A two-helix minibinder against acyl-coenzyme A thioesterase 13, residue by residue

Target, acyl-coenzyme A thioesterase 13 from Diploscapter pachys, possibly one domain of it: MPFESYITDLIFFNPPNFQHSLNLATFDFERMPNSKHLALVHKFIQTCKNSNNFMRVMGSATPIEVDEDRVKVEFVVDELMTNPHSTLHGGCTATLIDIATTAACLIKRGQPGVSVDLHVSYLAAAQKGETVVLDSVVTKMGKSLAFTKVVFSLRKVKA
Starting binder, a minibinder of 64 residues: MSEDEKELEKLIDQMEDALLDMRYNILMYIFFGGGPNVEEEFEKKLKEYKELKKKYDELVKKVQ

Structure prediction before any mutation:
């Protein structure tokens, strides 16, 4: 069975500290191909890769599937991402979730949003060297809030 | 395909690229912090998008 964690992330749109609002969603929902959404995620991952802060943990990820409801990436757990037991650090997990869900909501709605409630149940550990699939899906898009679900799975390379 | 239809496709692609750039700047703001350059780049792209949208809307009227 693949490793999975039940995760929800609640995204609030148009936070008070964001001074600009965009009404661009109507055009891009109907016309932007998935390849453009994929390109956005690729570009942001590259920015994370080149950063000098904790955001670098996203930098080794590869986007697998990006559409209007989903940001699905994979990555190999490397030493930077681990706790002293050589498993994926819980804080790193939360950071990767925050990035993926925020990107998924931005793709779907076209407006800025930030996480306001993140609930993570750590049911199994991913080991250093394992390939993890992070699959983030927007499950409900309300007027002021979005709800997302994230599944972490282990990709078995071989027995 | 007519010249007007080819121009519509070009405008759509340009509008999509401007939207992509604006979304990238939003992610930069959220995860790497705001600042004059991020906000200025966003406003620049928003102006570009609005100009493209105006051209697009005018051409759609002409074709229809």
């Amino acid at each position: 069975m693949p490793f999975e964690s039940y995760i929800t992330d609640l995204i609030f749109f148009n936070p008070p500290n964001f001074q600009h609002s965009l009404n661009l969603a109507t055009f891009d929902f109907e016309r932007m191909p998935n390849s453009k959404h994929l390109a956005l995620v690729h570009k942001f991952i590259q920015t994370c890769k080149n950063s000098n802060n904790f955001m670098r943990v996203m930098g080794s990820a590869t986007p697998i599937e990006v559409d209007e409801d989903r940001v699905k990436v994979e990555f190999v757990v490397d030493e930077l991402m681990t706790n002293p037991h050589s498993t994926l650090h819980g804080g790193c997990t939360a950071t990767l979730i925050d990035i993926a869900t925020t990107a998924a909501c931005l793709i779907k709605r076209g407006q800025p949003g930030v996480s306001v409630d993140l609930h993570v149940s750590y049911l199994a550990a991913a080991q250093k060297g394992e390939t993890v699939v992070l699959d983030s899906v927007v499950t409900k898009m309300g007027k002021s809030l979005a709800f997302t679900k994230v599944v972490f799975s282990l990709r078995k390379v071989k027995a | 395909m007519s010249e007007d239809e080819k121009e519509l496709e070009k405008l759509i692609d340009q509008m999509e690229d401007a939207l992509l750039d604006m979304r990238y700047n939003i992610l930069m703001y959220i995860f790497f912090g705001g600042g004059p350059n991020v906000e200025e780049e966003f406003e620049k792209k928003l102006k570009e998008y609005k100009e493209l949208k105006k051209k697009y809307d005018e051409l759609v009227k002409k074709v229809q």

The binder meets the target at a surface built from helices and loops. The target's helices contribute Lys36, His37, Leu40, Lys43, Phe44, Thr47, Cys48 and Met55, and further along the chain Asp98, Ile99, Thr102, Ala103, Leu106 and Ile107. Its loops add a stretch from Gln19 to Pro33, rich in aromatic residues (Phe27, Phe29), along with Ser51, Asn53, Gly110, Pro112 and Gly113. Much of this surface is hydrophobic, with lysines supplying positive charge.

The binder's first helix makes most of the contacts. Leu27, Phe31 and Phe32 sit against the hydrophobic helical residues, Asp13 and Asp17 form salt bridges with Lys36, and Leu19 lies against Leu24, Phe27 and Met32. From the second helix, Phe42 touches Leu22.

Every structure and every binding effect described here is computed; none has been measured. Each variant carries one substitution and is compared with the incumbent, the best design up to that point.

1. The first substitution is Ile30Leu, in helix 1 of the binder, where Ile30 packs against the target's Thr102. Under Ile30Leu, predicted affinity for the target holds steady, and the incumbent stays as it was. Leu30 now rests on Pro112 instead of Thr102, and the binder's Met15 loses its contact with Phe27. The two side chains are similar in size and equally greasy, which probably explains the small effect.

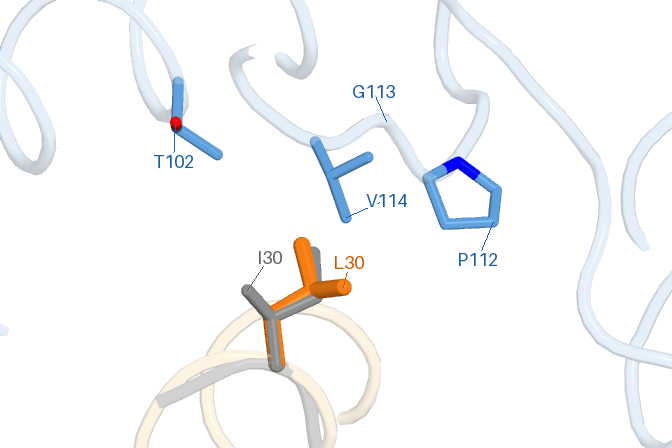
Close-up of Ile30Leu with target residues Thr102, Pro112, Gly113 and Val114; the old side chain is gray, the new one orange and the target's residues blue. Each close-up shows one of several predicted models, with close polar atoms joined by dashes; the discussion ignores those that don't recur across predictions.

2. Leu20Ile falls in the middle of helix 1. Leu20 packs on the target's Lys36 and Leu40. The modelled effect on the binder's hold on the target is a tighter one, so Ile20 is carried forward in the new incumbent. Ile20 keeps both contacts and adds Met32, while on helix 2 Phe42 and Glu43 both pick up Ser21, Glu43 through a hydrogen bond. The likely reason is better hydrophobic contact from a side chain of the same size but different branching.

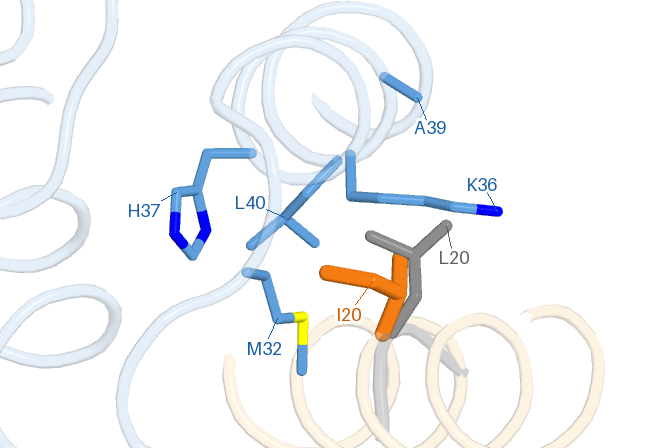
Close-up of Leu20Ile with target residues Met32, Lys36, His37, Ala39 and Leu40.

3. Ile12Tyr lies near the start of helix 1, where Ile12 only grazes the target's Phe29. Against the incumbent, this variant's predicted affinity is far lower, and the substitution is dropped. Tyr12 makes only a marginal contact with Arg31. Elsewhere Glu16 gains Pro33 and Arg23 gains Phe29, but Tyr29 loses Asn17 and Phe42 loses Ser21. These modest shifts do not account for so large a drop; the added bulk of tyrosine may be poorly accommodated.

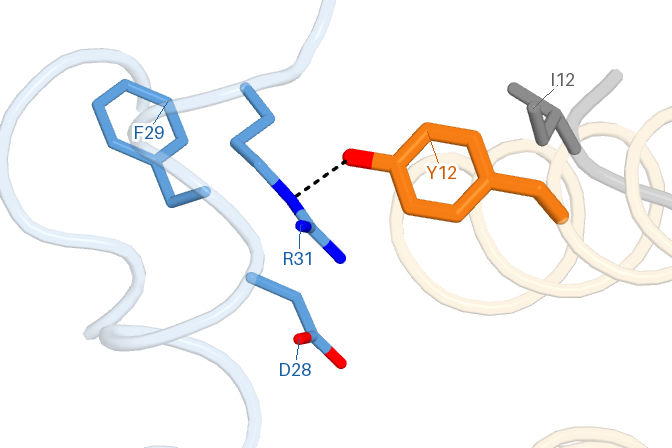
Close-up of Ile12Tyr with target residues Asp28, Phe29 and Arg31.

4. Asp21Ala removes a charge from helix 1: Asp21 forms a salt bridge with the target's Lys43. Carrying Asp21Ala, the binder is predicted to bind like the incumbent, which remains in place. Ala21 has no steady contact with the target, and Tyr29 again loses Asn17. The salt bridge to Lys43 therefore seems to contribute little, perhaps because water competes for such charges at a surface.

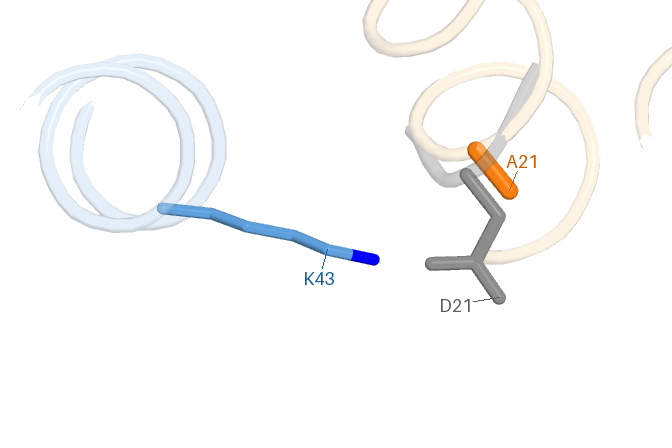
Close-up of Asp21Ala with target residue Lys43.

5. Glu43Asp shortens an acidic side chain on helix 2, where Glu43 hydrogen-bonds to the target's Ser21. Under Glu43Asp, computed affinity for the target holds steady, and the incumbent is unchanged. Asp43 makes no steady contact, and the salt bridge between Asp21 and Lys43 disappears as well. The shorter acid probably falls short of Ser21, a bond the prediction does not seem to depend on.

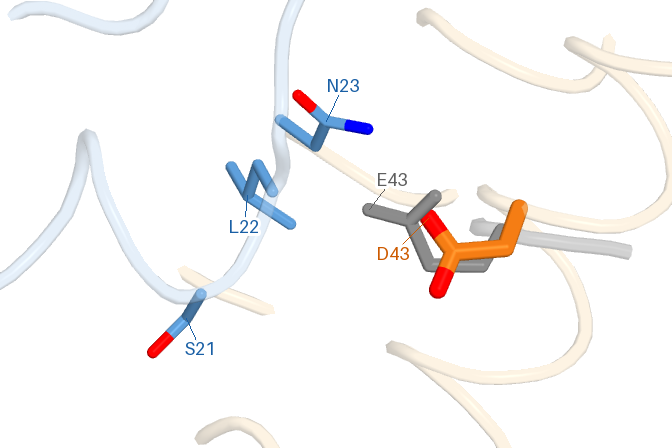
Close-up of Glu43Asp with target residues Ser21, Leu22 and Asn23.

6. Glu16Asp makes the same kind of cut on helix 1. Glu16 packs against Phe29, Met32 and Lys36 of the target. The expected effect on the binder's hold is a looser one, and Glu16 is retained. Asp16 still touches Met32 and Lys36 but no longer Phe29, and Glu43 loses its hydrogen bond to Ser21. Having one carbon fewer, aspartate likely covers less of the target here.

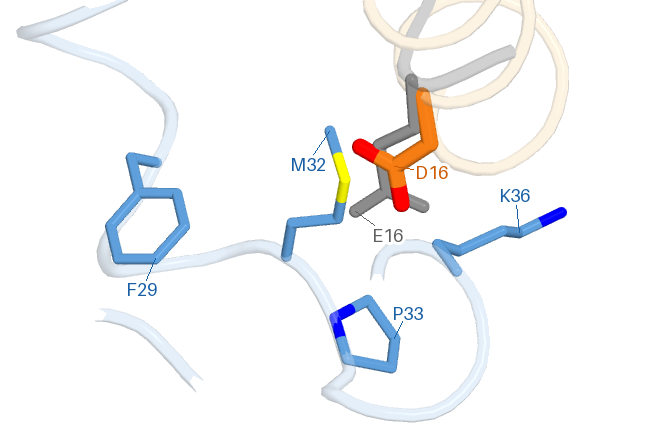
Close-up of Glu16Asp with target residues Phe29, Met32, Pro33 and Lys36.

7. Phe31Thr concerns a heavily engaged residue toward the end of helix 1: Phe31 packs against the target's Phe44, Met55, Asp98, Ile99 and Thr102. Set beside the incumbent, the variant has far lower predicted affinity, and Phe31 stays. The model does not place the variant reliably on the target, so no new contacts can be read from it. Threonine is small and partly polar, and probably cannot replace the hydrophobic surface of the phenylalanine ring.

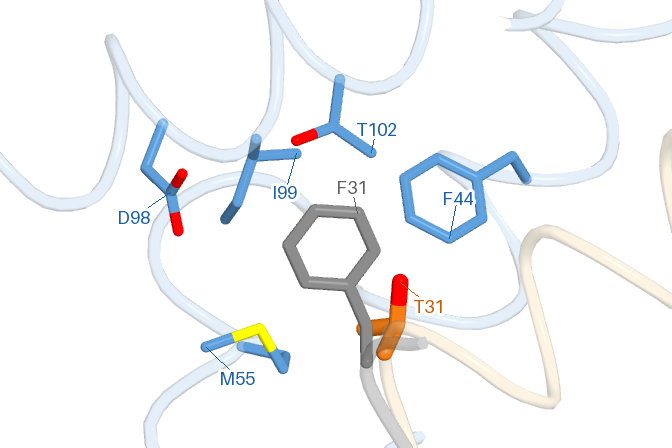
Close-up of Phe31Thr with target residues Phe44, Met55, Asp98, Ile99 and Thr102.

8. Phe42Tyr adds a hydroxyl to an aromatic ring on helix 2, where Phe42 packs on the target's Ser21 and Leu22. Carrying Phe42Tyr, the binder is predicted to bind better than the incumbent, and Tyr42 joins Ile20 in the new one. In this model Tyr42 has only a slight contact with Leu24. Ile12 gains Phe29, while Tyr29 loses its hydrogen bond to Asn17 and Glu43 its bond to Ser21. The contacts do not explain the improvement.

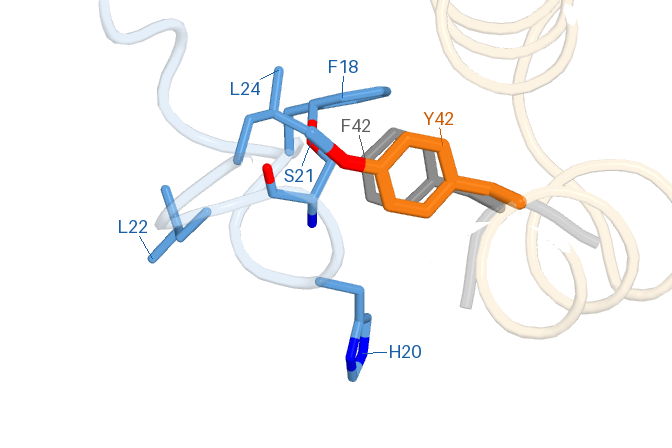
Close-up of Phe42Tyr with target residues Phe18, His20, Ser21, Leu22 and Leu24.

9. Leu19Val trims a hydrophobic side chain in helix 1. Leu19 packs on Phe27 and Met32 of the target. Under Leu19Val, modelled affinity for the target goes up, and Val19 is carried forward with Ile20 and Tyr42. Val19 keeps both contacts and adds Phe29, although Ile12 gives up its own contact with Phe29. A smaller hydrophobic side chain may simply fit better among these bulky neighbors.

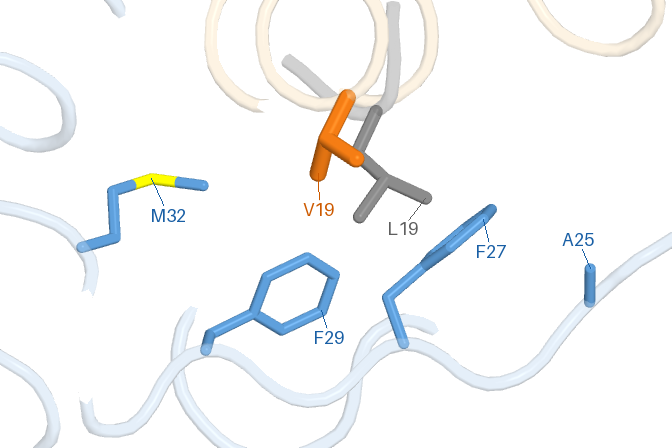
Close-up of Leu19Val with target residues Ala25, Phe27, Phe29 and Met32.

10. Met22Gln swaps a hydrophobic side chain in helix 1 for a polar one of similar length. Met22 packs against the target's Phe27. The predicted effect on the binder's hold is a looser one, and Met22 remains. Gln22 has only a faint contact with Leu24. Tyr42 gains a hydrogen bond to the backbone of Ser21, but the salt bridges from Glu16 to Lys36 and from Asp21 to Lys43 are lost. A polar amide is probably a poor partner for the Phe27 ring.

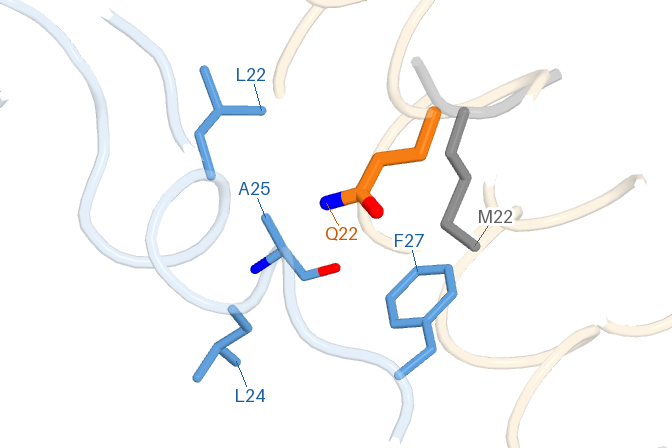
Close-up of Met22Gln with target residues Leu22, Leu24, Ala25 and Phe27.

11. Met22Asp puts a negative charge at the same position, again in place of the contact with Phe27. Against the incumbent, predicted affinity is lower, and Met22 is kept once more. Asp22 has no steady contact with the target. Glu16 gains Pro33 and Met28 gains Phe44, while Tyr29 and Glu39 both lose Leu22. A short charged group likely offers Phe27 nothing in exchange for the lost hydrophobic contact.

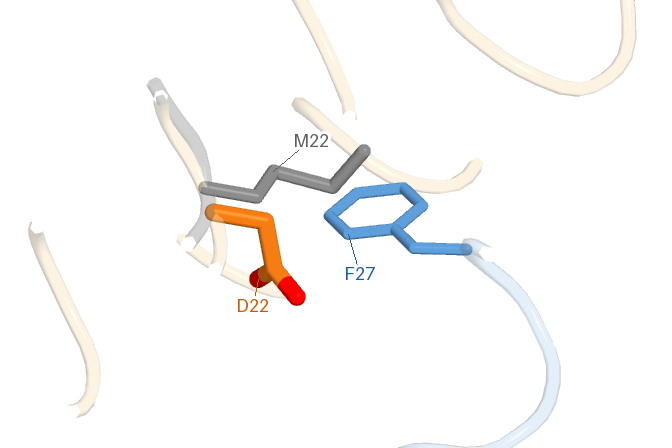
Close-up of Met22Asp with target residue Phe27.

12. Tyr29His lies in the later part of helix 1, where Tyr29 packs on the target's His20 and Leu22. Carrying Tyr29His, the binder is predicted to bind like the incumbent, which does not change. His29 keeps Leu22 and exchanges His20 for Phe18; Glu39 loses Leu22. Histidine is also a ring with polar character, which may be enough here.

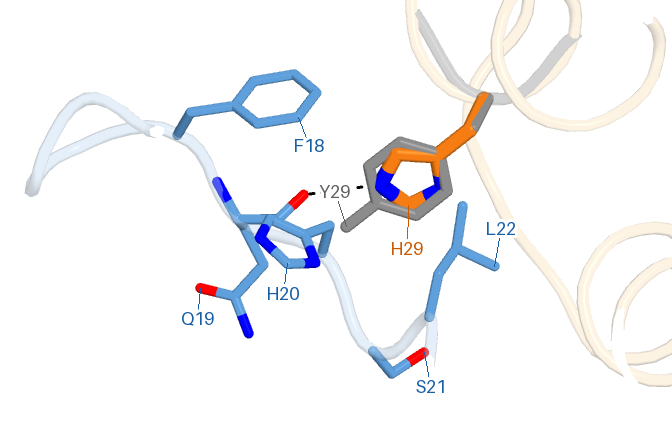
Close-up of Tyr29His with target residues Phe18, Gln19, His20, Ser21 and Leu22.

13. Arg23Met replaces a charged side chain in helix 1 that packs on the target's Leu40 and Leu106. Under Arg23Met, expected affinity for the target holds steady, and Arg23 stays in the incumbent. Met23 retains both leucines and adds Ile107. Glu16 gains Pro33 and Tyr49 gains Phe29, while Asp21 loses Lys43. Both side chains are long enough to cover the leucines, so the positive charge is probably not essential.

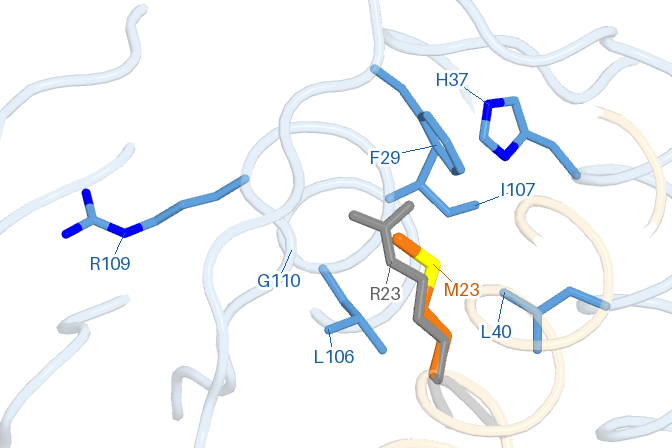
Close-up of Arg23Met with target residues Phe29, His37, Leu40, Leu106, Ile107, Arg109 and Gly110.

14. Glu16Val returns to position 16, where Glu16 now packs on Met32 and Lys36 and also forms a salt bridge with Lys36. The computed effect on the binder's hold is a much looser one, and the substitution is not kept. Val16 still touches both residues, but the salt bridge is gone. Met22 also loses Phe27, and Arg23 loses Leu40. Valine probably suffers from having no polar group to offer beside a lysine.

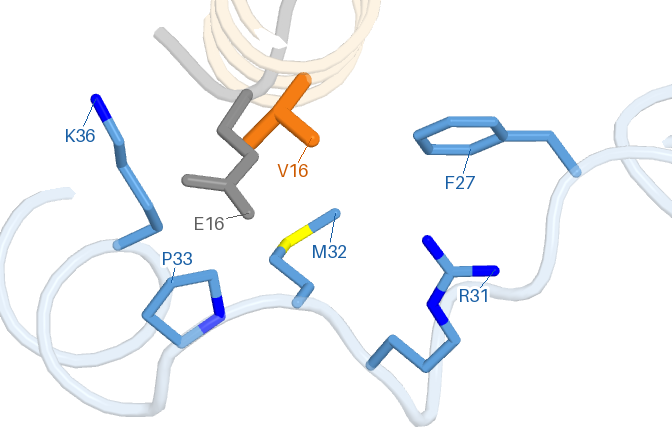
Close-up of Glu16Val with target residues Phe27, Arg31, Met32, Pro33 and Lys36.

15. Tyr29Thr takes the aromatic ring away from position 29, where Tyr29 packs on His20 and Leu22. Beside the incumbent, the variant has similar predicted affinity, and Tyr29 remains. Thr29 touches Phe18 and Leu22. That a much smaller side chain does as well suggests that the ring itself adds little here.

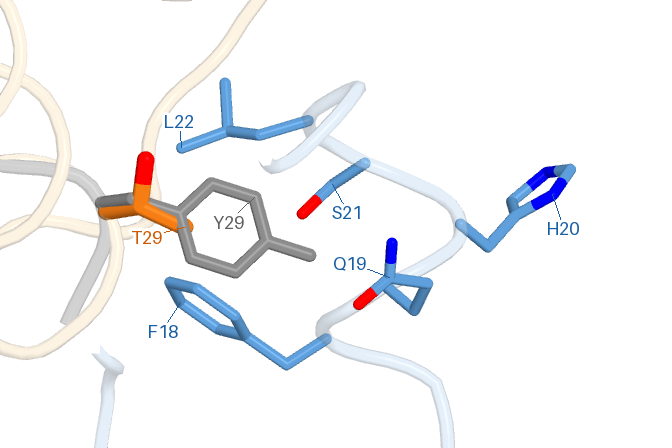
Close-up of Tyr29Thr with target residues Phe18, Gln19, His20, Ser21 and Leu22.

16. Glu16His tests position 16 with another polar side chain, in place of the packing on Met32 and Lys36 and the salt bridge to Lys36. Carrying Glu16His, the binder is predicted to bind like the incumbent, which still has Glu16. His16 keeps the packing and hydrogen-bonds to the backbone of the target's Glu30. Asp21 loses Lys43, and Tyr29 trades Leu22 for Pro15. The new hydrogen bond may make up for the lost salt bridge.

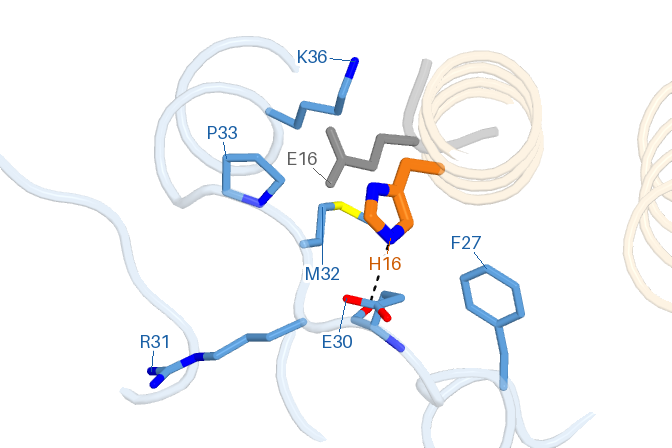
Close-up of Glu16His with target residues Phe27, Glu30, Arg31, Met32, Pro33 and Lys36.

17. Val19Trp places the largest side chain where Val19 packs on Phe27, Phe29 and Met32. Under Val19Trp, predicted affinity for the target goes down sharply, and Val19 is kept. Trp19 holds on to Met32 but leaves both phenylalanines for His37 and Ile107. Nearby, Met22 loses Phe27 and Tyr24 loses Phe44. The indole is probably too big for this spot and disturbs its neighbors.

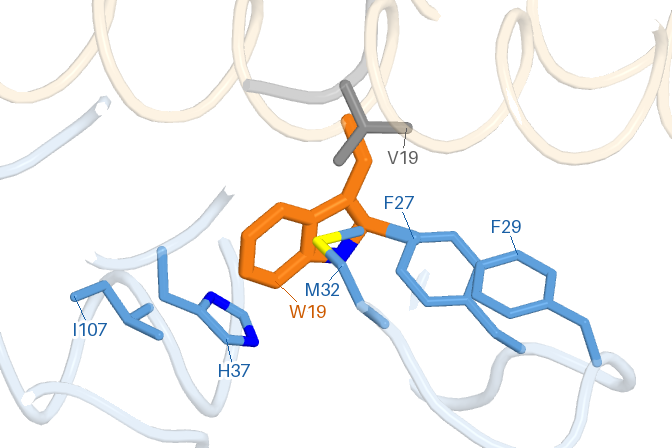
Close-up of Val19Trp with target residues Phe27, Phe29, Met32, His37 and Ile107.

18. Ile20Asp sets a charge where Ile20 packs on Met32, Lys36 and Leu40. The modelled effect on the binder's hold is a far looser one, and Ile20 stays. Asp20 hydrogen-bonds to His37 and still touches Leu40, but Met32 and Lys36 are lost. Val19 also loses Met32, and Met22 loses Phe27. One new hydrogen bond probably does not repay the cost of putting a charge in a hydrophobic contact.

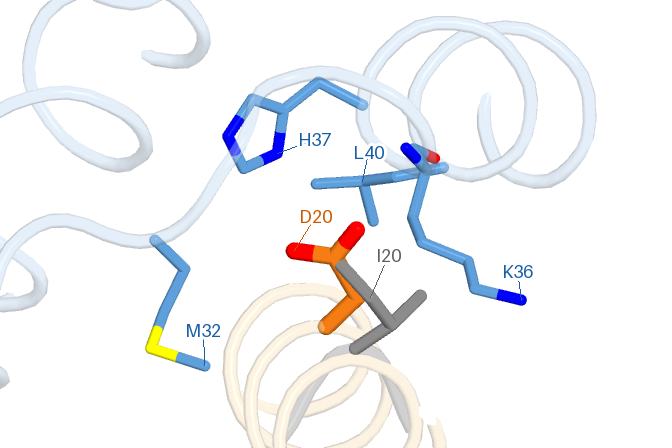
Close-up of Ile20Asp with target residues Met32, Lys36, His37 and Leu40.

The best design overall carries Leu19Val/Leu20Ile/Phe42Tyr, and its predicted affinity is far higher than that of the starting binder. In its final model, Tyr42 packs on Leu22, Asn23 and Leu24 and hydrogen-bonds to the backbone of Asn23.

Final binder: MSEDEKELEKLIDQMEDAVIDMRYNILMYIFFGGGPNVEEEYEKKLKEYKELKKKYDELVKKVQ

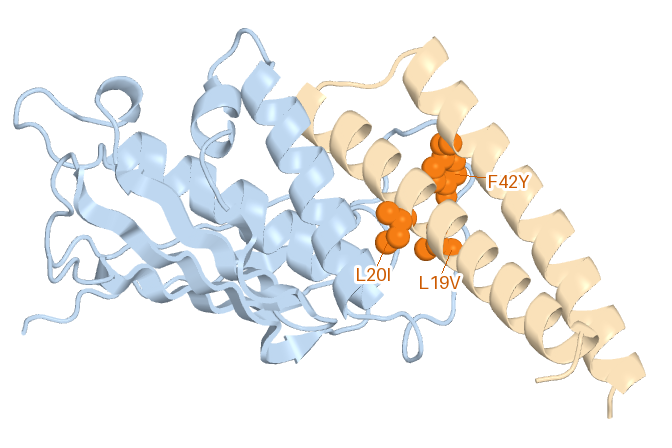
The whole final complex, with the target in pale blue, the binder in pale orange and the side chains that differ from the start as orange spheres.

What this target wants from a binder, as far as the predictions go, is a first helix with a well-fitted hydrophobic face. Position 31 favors a large aromatic side chain against Phe44, Met55 and Ile99; threonine there is heavily penalized. Position 20 favors a branched hydrophobic residue, isoleucine over leucine, and rejects aspartate. Position 19 favors compact valine over leucine, and tryptophan is far too much. Position 22 favors methionine against Phe27 over either polar replacement tried.

Position 16, beside Lys36, favors a polar side chain with enough reach: glutamate and histidine do equally well, aspartate is worse and valine much worse. On the second helix, tyrosine is favored over phenylalanine at position 42, possibly through the hydrogen bond seen in the final model. Tyrosine is best avoided at position 12, though the reason is unclear.

Other positions look forgiving. Position 23 accepts arginine or methionine, position 29 accepts tyrosine, histidine or threonine, and position 30 accepts isoleucine or leucine. The polar contacts of Asp21 and Glu43 can be lost at little predicted cost. Leu27 and Phe32 make extensive hydrophobic contacts, and Asp13 and Asp17 pair with Lys36, but none of these four was varied, so their importance is only inferred. The predictions favor preserving the hydrophobic face, matching side-chain size closely around Phe27, Phe29 and Met32, and keeping charge out of positions 20 and 22.